# Minibinder variants against a universal stress protein

The binder covered a largely hydrophobic surface of a universal stress protein, made up of the target's last β-strand and the nearby loops and helices. The 79-residue minibinder began with its fourth strand paired to that target strand and its second helix resting alongside. Nothing here was measured: the structures were predicted, and every statement about binding was inferred from them.

Target sequence: MYRSILVPIDISETDLTRHVVPQVLAHAKTAKVHFLAVIPTVPFYASLGLAYSTEFPDRSGLQAKASEKLEEIIKQFNIPAGRSQTHVVYGPPKDQILKLAEAVDAELIVIASHKPGFSTYLLGSTAAAVVRHAKCPVLVVR

Starting binder sequence: SDERPYLFIVVEEGAREPPRAVRVTAKELRRRIRAEGERIRSAGKRAMFIIEDLETGTVLYLSVNPDSAALIRRIIALI

Co-folded model of the target and the binder:
């Protein structure tokens, strides 16, 4: 039974997130669940539905929008309020995932796979880096 | 249950040959994780354990090194 689980959420890929819900629920019966959205670079604005502009939103507005989206997405997990926490951070996803895993003493990281492929064990670049460096198991949901 | 089917793969750092997947039951998996974990750790080596649950298709990855004793015990308890 895990006490602390980290679930990185790609807020631009809501169908992929849906696939991890059963596995998170199976492992988080009593665990604290930390949901993490990482804000990368300029292409991220399109995933939030922001209109084109000659100016980009400031960071505080972008973080607030990402937090709002993350809160909506995690409703499908039905984790009791006392065992759920959201995090929105800037930076490279692999670094931020590993940083938060250390900070919350995560005992499991649950990552959705983008590619079910013929090779069952191939990972995208972020997942591969997390798996290589994590100090806890990484559950990849396909 | 003890009969739940898994694939178990050990990818040793620096290995020259491709690793083999072994189809095992949950009971045999727990035994192999314990034995391989001790072998890798006592040799001062590093490996990746890859464990596929054949009923769900989910894949568990863990990085094993000499400091991984608690990690090994926890994974065995969850299988």
């Amino acid at each position: 039974m895990y006490r602390s689980i980290l679930v990185p959420i790609d807020i631009s890929e809501t169908d992929l997130t849906r696939h991890v819900v059963p596995q998170v629920l199976a492992h988080a019966k009593t665990a604290k669940v930390h949901f993490l959205a990482v804000i990368p670079t300029v292409p991220f604005y399109a995933s939030l539905g922001l209109a084109y502009s000659t100016e980009f939103p400031d960071r505080s507005g972008l973080q607030a929008k990402a937090s709002e989206k993350l809160e909506e997405i995690i409703k499908q997990f039905n984790i009791p309020a006392g065992r759920s926490q959201t995090h929105v951070v800037y930076g490279p996803p692999k670094d931020q995932i590993l940083k938060l895993a250390e900070a919350v003493d995560a005992e499991l990281i649950v990552i959705a796979s983008h590619k079910p492929g013929f090779s069952t064990y191939l990972l995208g670049s972020t997942a591969a880096a997390v798996v290589r460096h994590a100090k806890c198991p990484v559950l990849v949901v396909r | 249950s003890d009969e739940r089917p898994y694939l178990f793969i050990v990818v040793e750092e620096g290995a020259r040959e491709p690793p083999r997947a072994v189809r095992v039951t949950a009971k045999e998996l727990r035994r192999r994780i314990r034995a391989e974990g001790e072998r890798i750790r006592s040799a001062g080596k590093r490996a990746m354990f890859i464990i596929e649950d054949l009923e769900t298709g989910t894949v568990l990855y863990l990085s094993v090194n000499p400091d991984s004793a608690a990690l090994i015990r926890r994974i065995i308890a969850l299988i």

Each design was made from the best sequence up to that point, called the parent sequence, and compared with it. All mutations were in the binder.

Design 1. I50F weakened predicted binding. In the starting binder, I50 on strand 3 lay against target Y121. With phenylalanine there, the binder could not be placed reliably, so its new contacts were unknown. The larger, rigid ring may have fitted poorly beside the target's tyrosine.

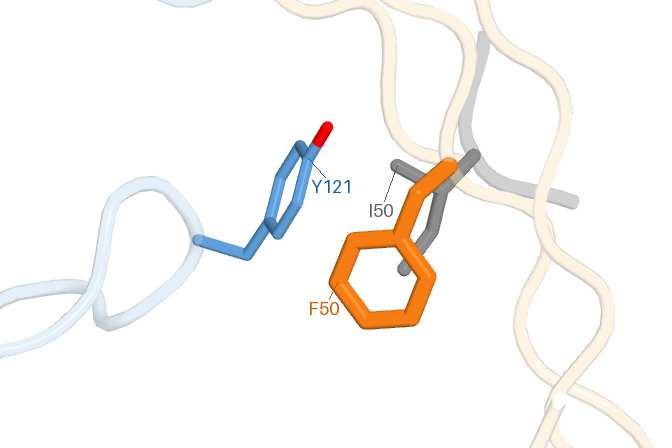
I50F beside target Y121, with the old side chain in gray, the new one in orange and the target in blue. These views use one predicted model apiece and draw its polar contacts as dashes; only those that persist from model to model count as bonds in the text.

Design 2. Y61P made predicted binding much weaker. Binder Y61, on strand 4, had shared a backbone hydrogen bond with target V138, touched target L123, V131 and V140, and hydrogen-bonded to the backbone of target Y121. The variant had no dependable pose. Proline lacks both a backbone NH and an aromatic ring, so it probably disrupted strand pairing and packing together.

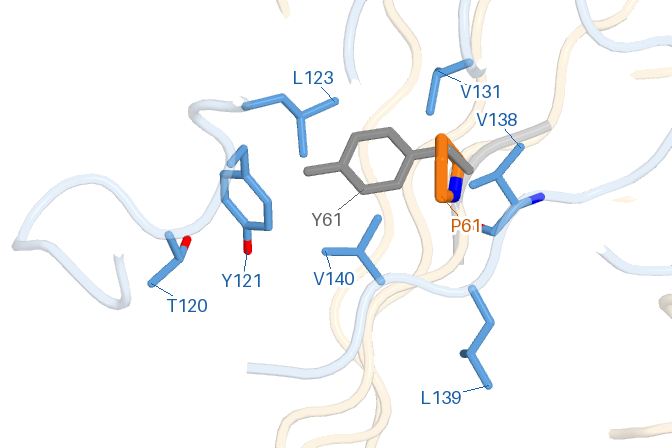
Y61P laid onto the parent's pose, with target Y121, L123, V131, V138 and V140.

Design 3. S63P gave much stronger predicted binding and became part of the parent sequence. The strand 4 serine had only grazed target V131 and R132, whereas proline settled against target C136. Elsewhere, binder M48 lost its contact with target V131, and target Y121 lost a hydrogen bond from binder E52 and packing from binder V59. Proline's nonpolar ring and stiff backbone may have outweighed these losses at a position beyond the paired stretch of the strand.

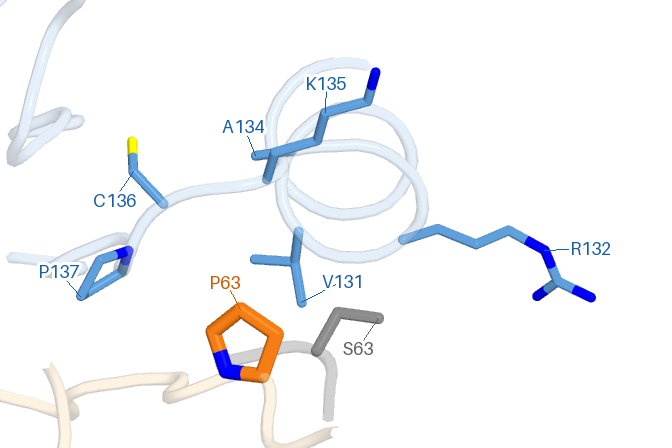
S63P with target V131, R132, C136 and P137.

Design 4. T58A left predicted binding about the same, and the parent sequence was kept. Threonine on strand 4 had rested against target Q23 and V141, while alanine only brushed target Q23, L139 and V140. The threonine's packing therefore seemed to contribute little.

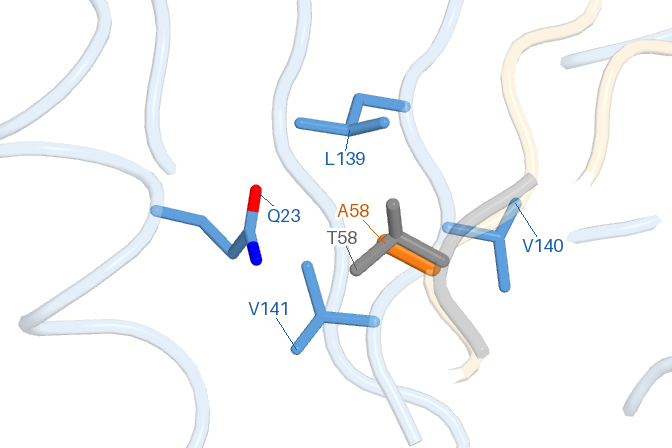
T58A with target Q23, L139, V140 and V141.

Design 5. With L60V and P63M, predicted binding was far weaker. On strand 4, valine kept leucine's contact with target L139 but missed P137, and methionine lay against target R132 instead of C136. Binder L62 also lost target P137, although binder M48 regained target V131 and binder E52 again engaged target Y121. Looser packing around target C136 and P137 was a plausible cause, but the two mutations' effects could not be separated.

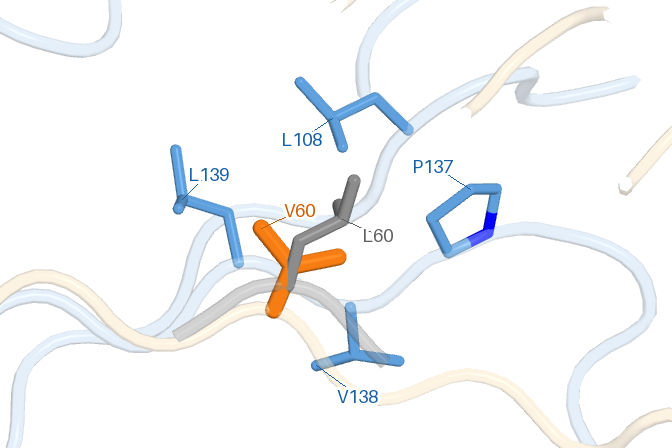
L60V with target L108, P137, V138 and L139.

Design 6. Combining L60V with R74L greatly weakened predicted binding. In the parent sequence, L60 covered target P137 and L139. Binder R74, on helix 2, leaned on target Y2 and formed a salt bridge with target E107, despite the nearby positive charge of target R3. Leucine could not supply that bridge, and valine offered less reach than L60. Either may have mattered, but no reliable pose emerged to show how.

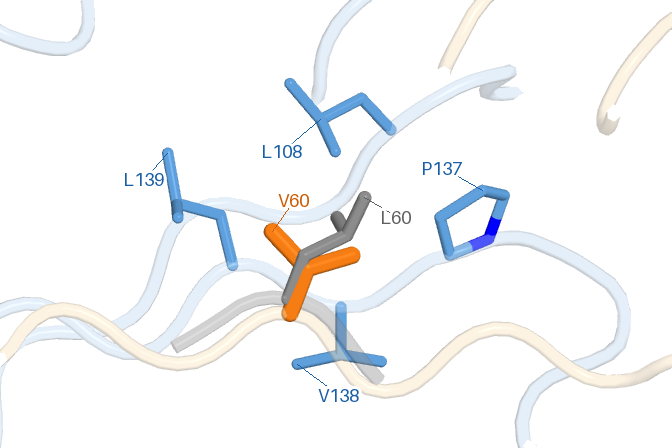
L60V near target L108, P137 and L139.

Design 7. I75V made no appreciable difference to predicted binding, so the parent sequence stood. Both side chains at this helix 2 position only skimmed target Y2 and P137, which may explain why removing one carbon mattered so little.

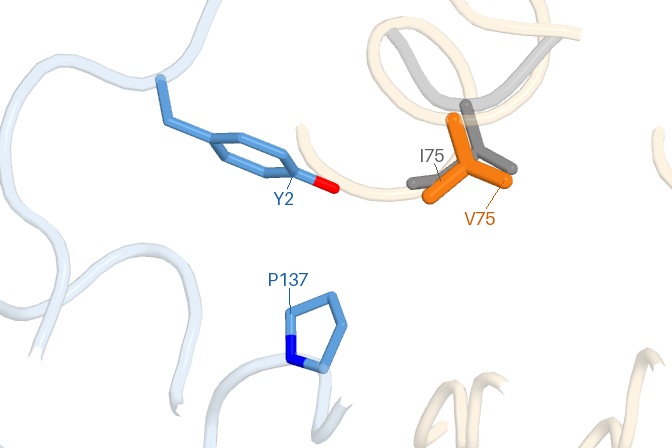
I75V with target Y2 and P137.

Design 8. T56H together with R74F produced much weaker predicted binding. At binder loop position 56, histidine made the same marginal contact with target Q23 as threonine. Binder F74 lay against target M1 and Y2 but could not replace arginine's salt bridge to target E107. That loss was the likelier explanation, though neither mutation was tested alone.

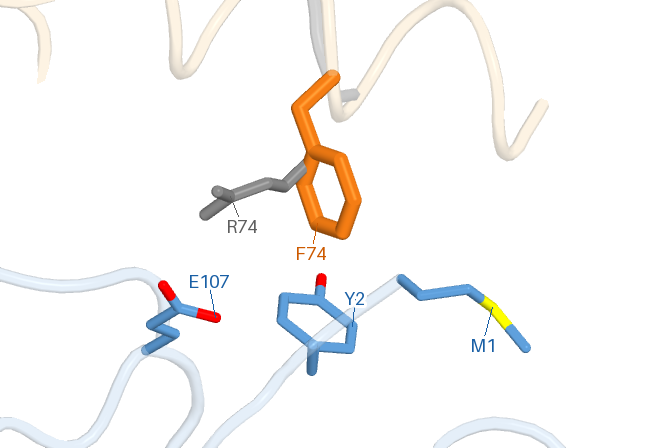
R74F with target M1, Y2 and E107.

Design 9. After V59L and L60F, predicted binding weakened sharply. Binder L59 kept the backbone hydrogen bond to target V140 and added packing against target Y121 and R142. Binder F60 reached target L108 as well as P137 and L139, and binder L78 picked up target H27. These added contacts did not explain the result, although the bulkier side chains may have strained the strand's fit.

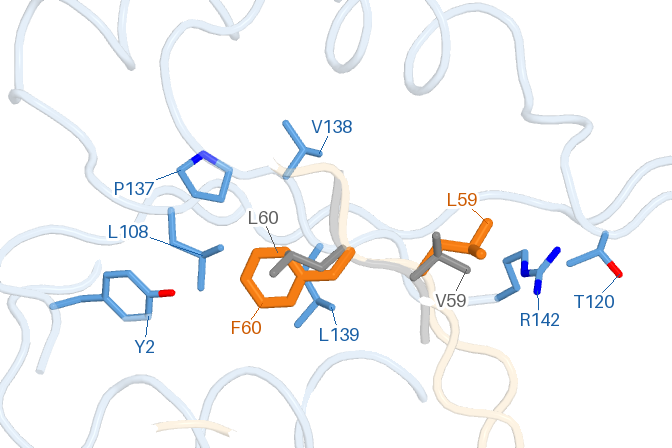
V59L and L60F with target L108, P137, L139 and R142.

Design 10. The pair L60E and Y61W left predicted binding far weaker. The original binder residues had covered target P137 and L139 (from L60) and target V131 and V140 (from Y61). The variant's placement was too uncertain to assign contacts. Burying glutamate against a nonpolar patch would be costly, and tryptophan may have been too large, but both explanations remained inferences.

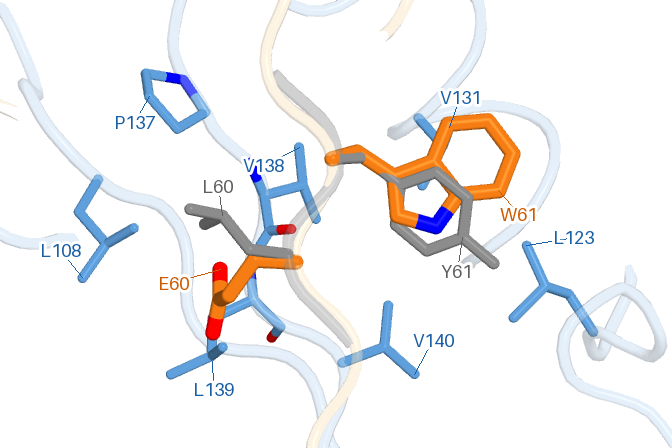
L60E and Y61W laid onto the parent's pose, with target V131, P137, L139 and V140.

Design 11. L60M resulted in weaker predicted binding. Methionine touched target P137 and L139 just as leucine had, and binder T58 gained a contact with target L139, so the contacts offered no clear cause. Leucine's compact, branched shape may have suited this patch better than a flexible chain.

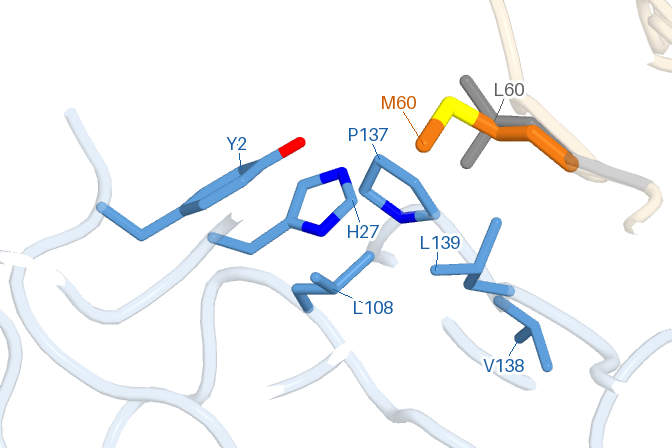
L60M with target L108, P137 and L139.

Design 12. T58A and L71A together strengthened predicted binding, and both were carried forward. Binder A58 again made only glancing contacts. On helix 2, A71 still met target P137 as leucine had, and binder R74 gained packing against target E107. Because T58A alone had been neutral in the same parent sequence, the gain pointed to L71A or to the combination. A smaller side chain perhaps let the helix sit more comfortably against the target.

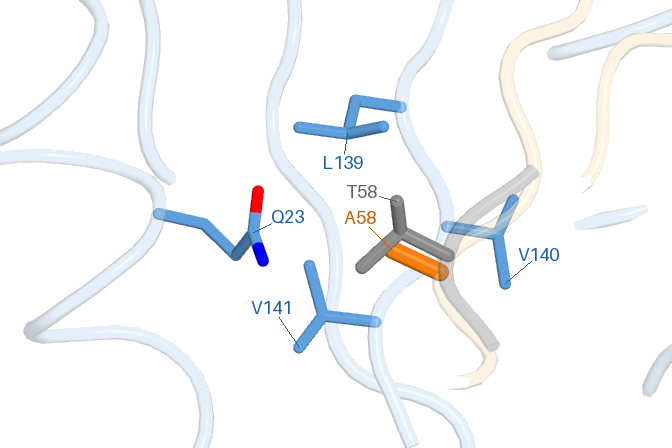
T58A near target Q23, L139, V140 and V141.

Design 13. With V59T and Y61F, predicted binding was essentially unchanged, and neither was kept. Both positions retained their backbone hydrogen bonds, to target V140 and V138 respectively, and phenylalanine covered target V131 and V140 as tyrosine had. The tyrosine hydroxyl thus appeared dispensable, and threonine seemed an adequate stand-in for the similarly shaped valine.

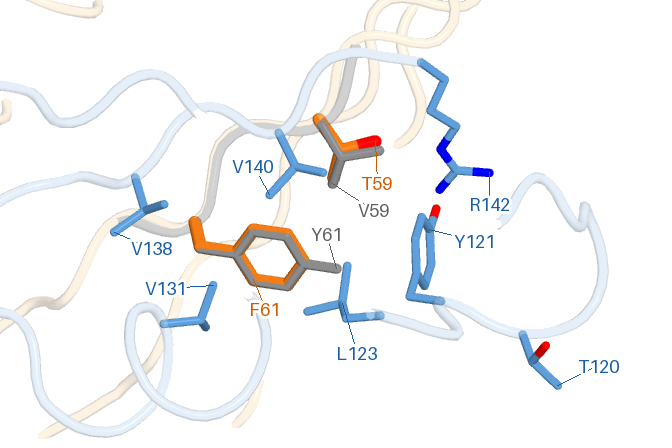
V59T and Y61F with target V131, V138, V140 and R142.

Design 14. Y61W plus R74H led to much weaker predicted binding. Tryptophan preserved the backbone bond to target V138 and the packing against target V131 and V140, and also reached target L123. Histidine stayed against target Y2 but lost arginine's packing and salt bridge with target E107. The missing bridge was again a plausible cause, though a cost from tryptophan's bulk could not be excluded.

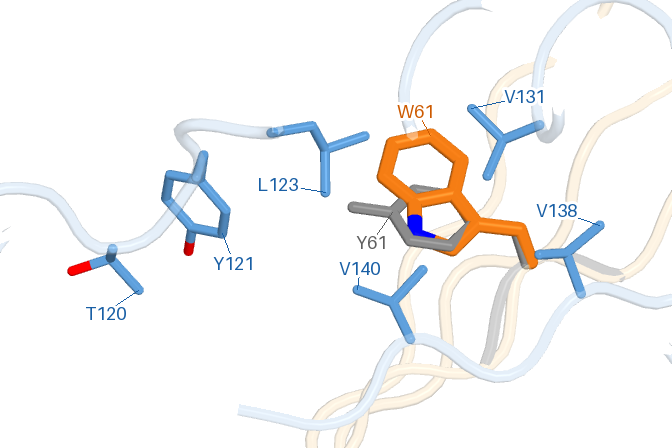
Y61W with target L123, V131, V138 and V140.

Design 15. L60Y and L62F weakened predicted binding by a wide margin. Binder Y60 kept target L139 and added packing and a hydrogen bond with target H27, while F62, also on strand 4, touched target P137 as leucine had. However, binder A71 lost target P137, and binder R74 lost its packing against target E107. The two larger rings may have nudged helix 2 away from the target.

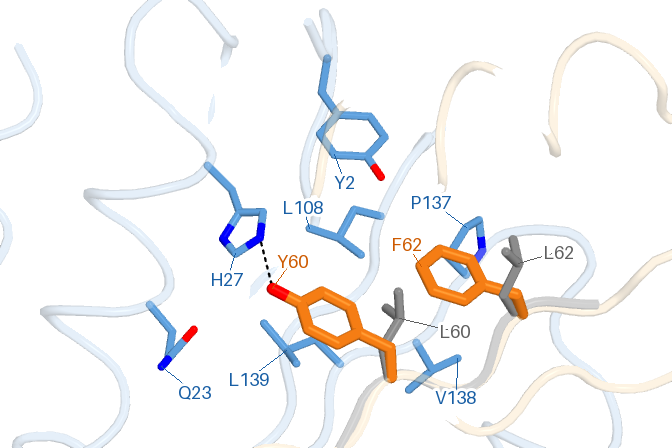
L60Y and L62F with target H27, P137 and L139.

Design 16. L7R with I75V made predicted binding stronger, and this design became the parent sequence. Position 7, on binder strand 1, had no consistent target contact before or after, and position 75 continued to graze target Y2. The contacts did not account for the gain. I75V had been neutral in an earlier parent sequence, which suggested a role for L7R without establishing one.

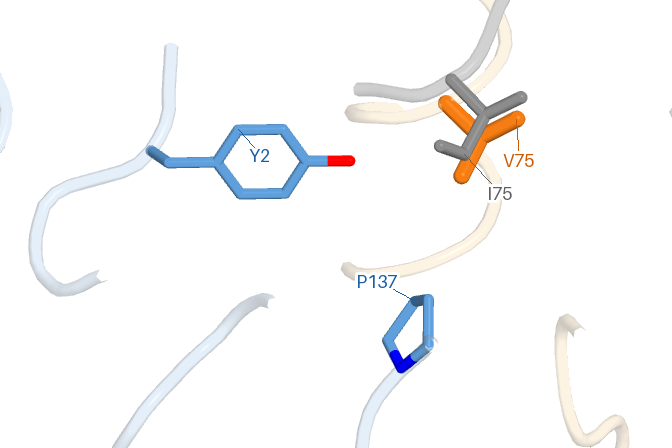
I75V near target Y2 and P137.

Design 17. V59E and A70R held predicted binding roughly level and were not adopted. Binder E59 kept the backbone bond to target V140 and added a salt bridge with target R142. On helix 2, R70 brought a positive charge near target R3, where alanine had made no lasting contact. Binder R74 moved away from target R3 but lost its packing against target E107, and binder L78 lost target H27. The gains and losses may have cancelled.

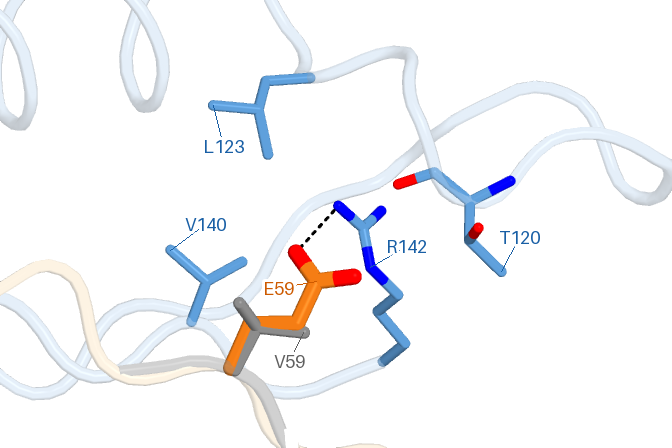
V59E with target T120, L123, V140 and R142.

The best sequence overall was design 16, which carried L7R, T58A, S63P, L71A and I75V. Its predicted binding was much stronger than that of the starting binder, and its interface was modelled with confidence.

Final binder sequence: SDERPYRFIVVEEGAREPPRAVRVTAKELRRRIRAEGERIRSAGKRAMFIIEDLETGAVLYLPVNPDSAAAIRRVIALI

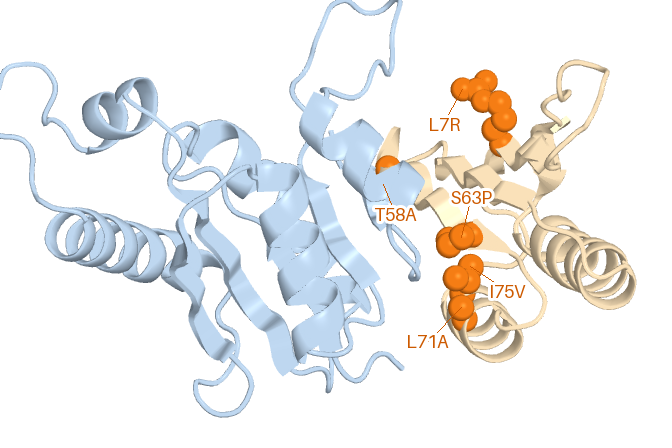
The whole final complex, with the target in pale blue, the binder in pale orange and the side chains that differ from the start as orange spheres.

For this target, the predictions favored a binder strand paired through the backbone of positions 59 and 61 with target V140 and V138. Along that strand they favored leucine at 60 against target L139, tyrosine or phenylalanine at 61 over target V131 and V140, leucine at 62 on target P137, and proline at 63 against target C136. Binder position 59 appeared to tolerate threonine or glutamate as well as valine, and alanine sufficed at 58. On helix 2, the favored arrangement had a small residue at 71 beside target P137, arginine at 74 against target Y2 and bridging to E107, and leucine at 78 against target Y2 and H27.

The predictions argued against proline at binder position 61, phenylalanine at 50 and methionine at 60. Every other replacement of L60, every replacement of R74, and tryptophan at 61 also accompanied much weaker predicted binding, though always alongside a second mutation. Overall, they favored intact strand pairing, closely fitted nonpolar side chains and the salt bridge to target E107 over larger side chains that simply touched more of the target.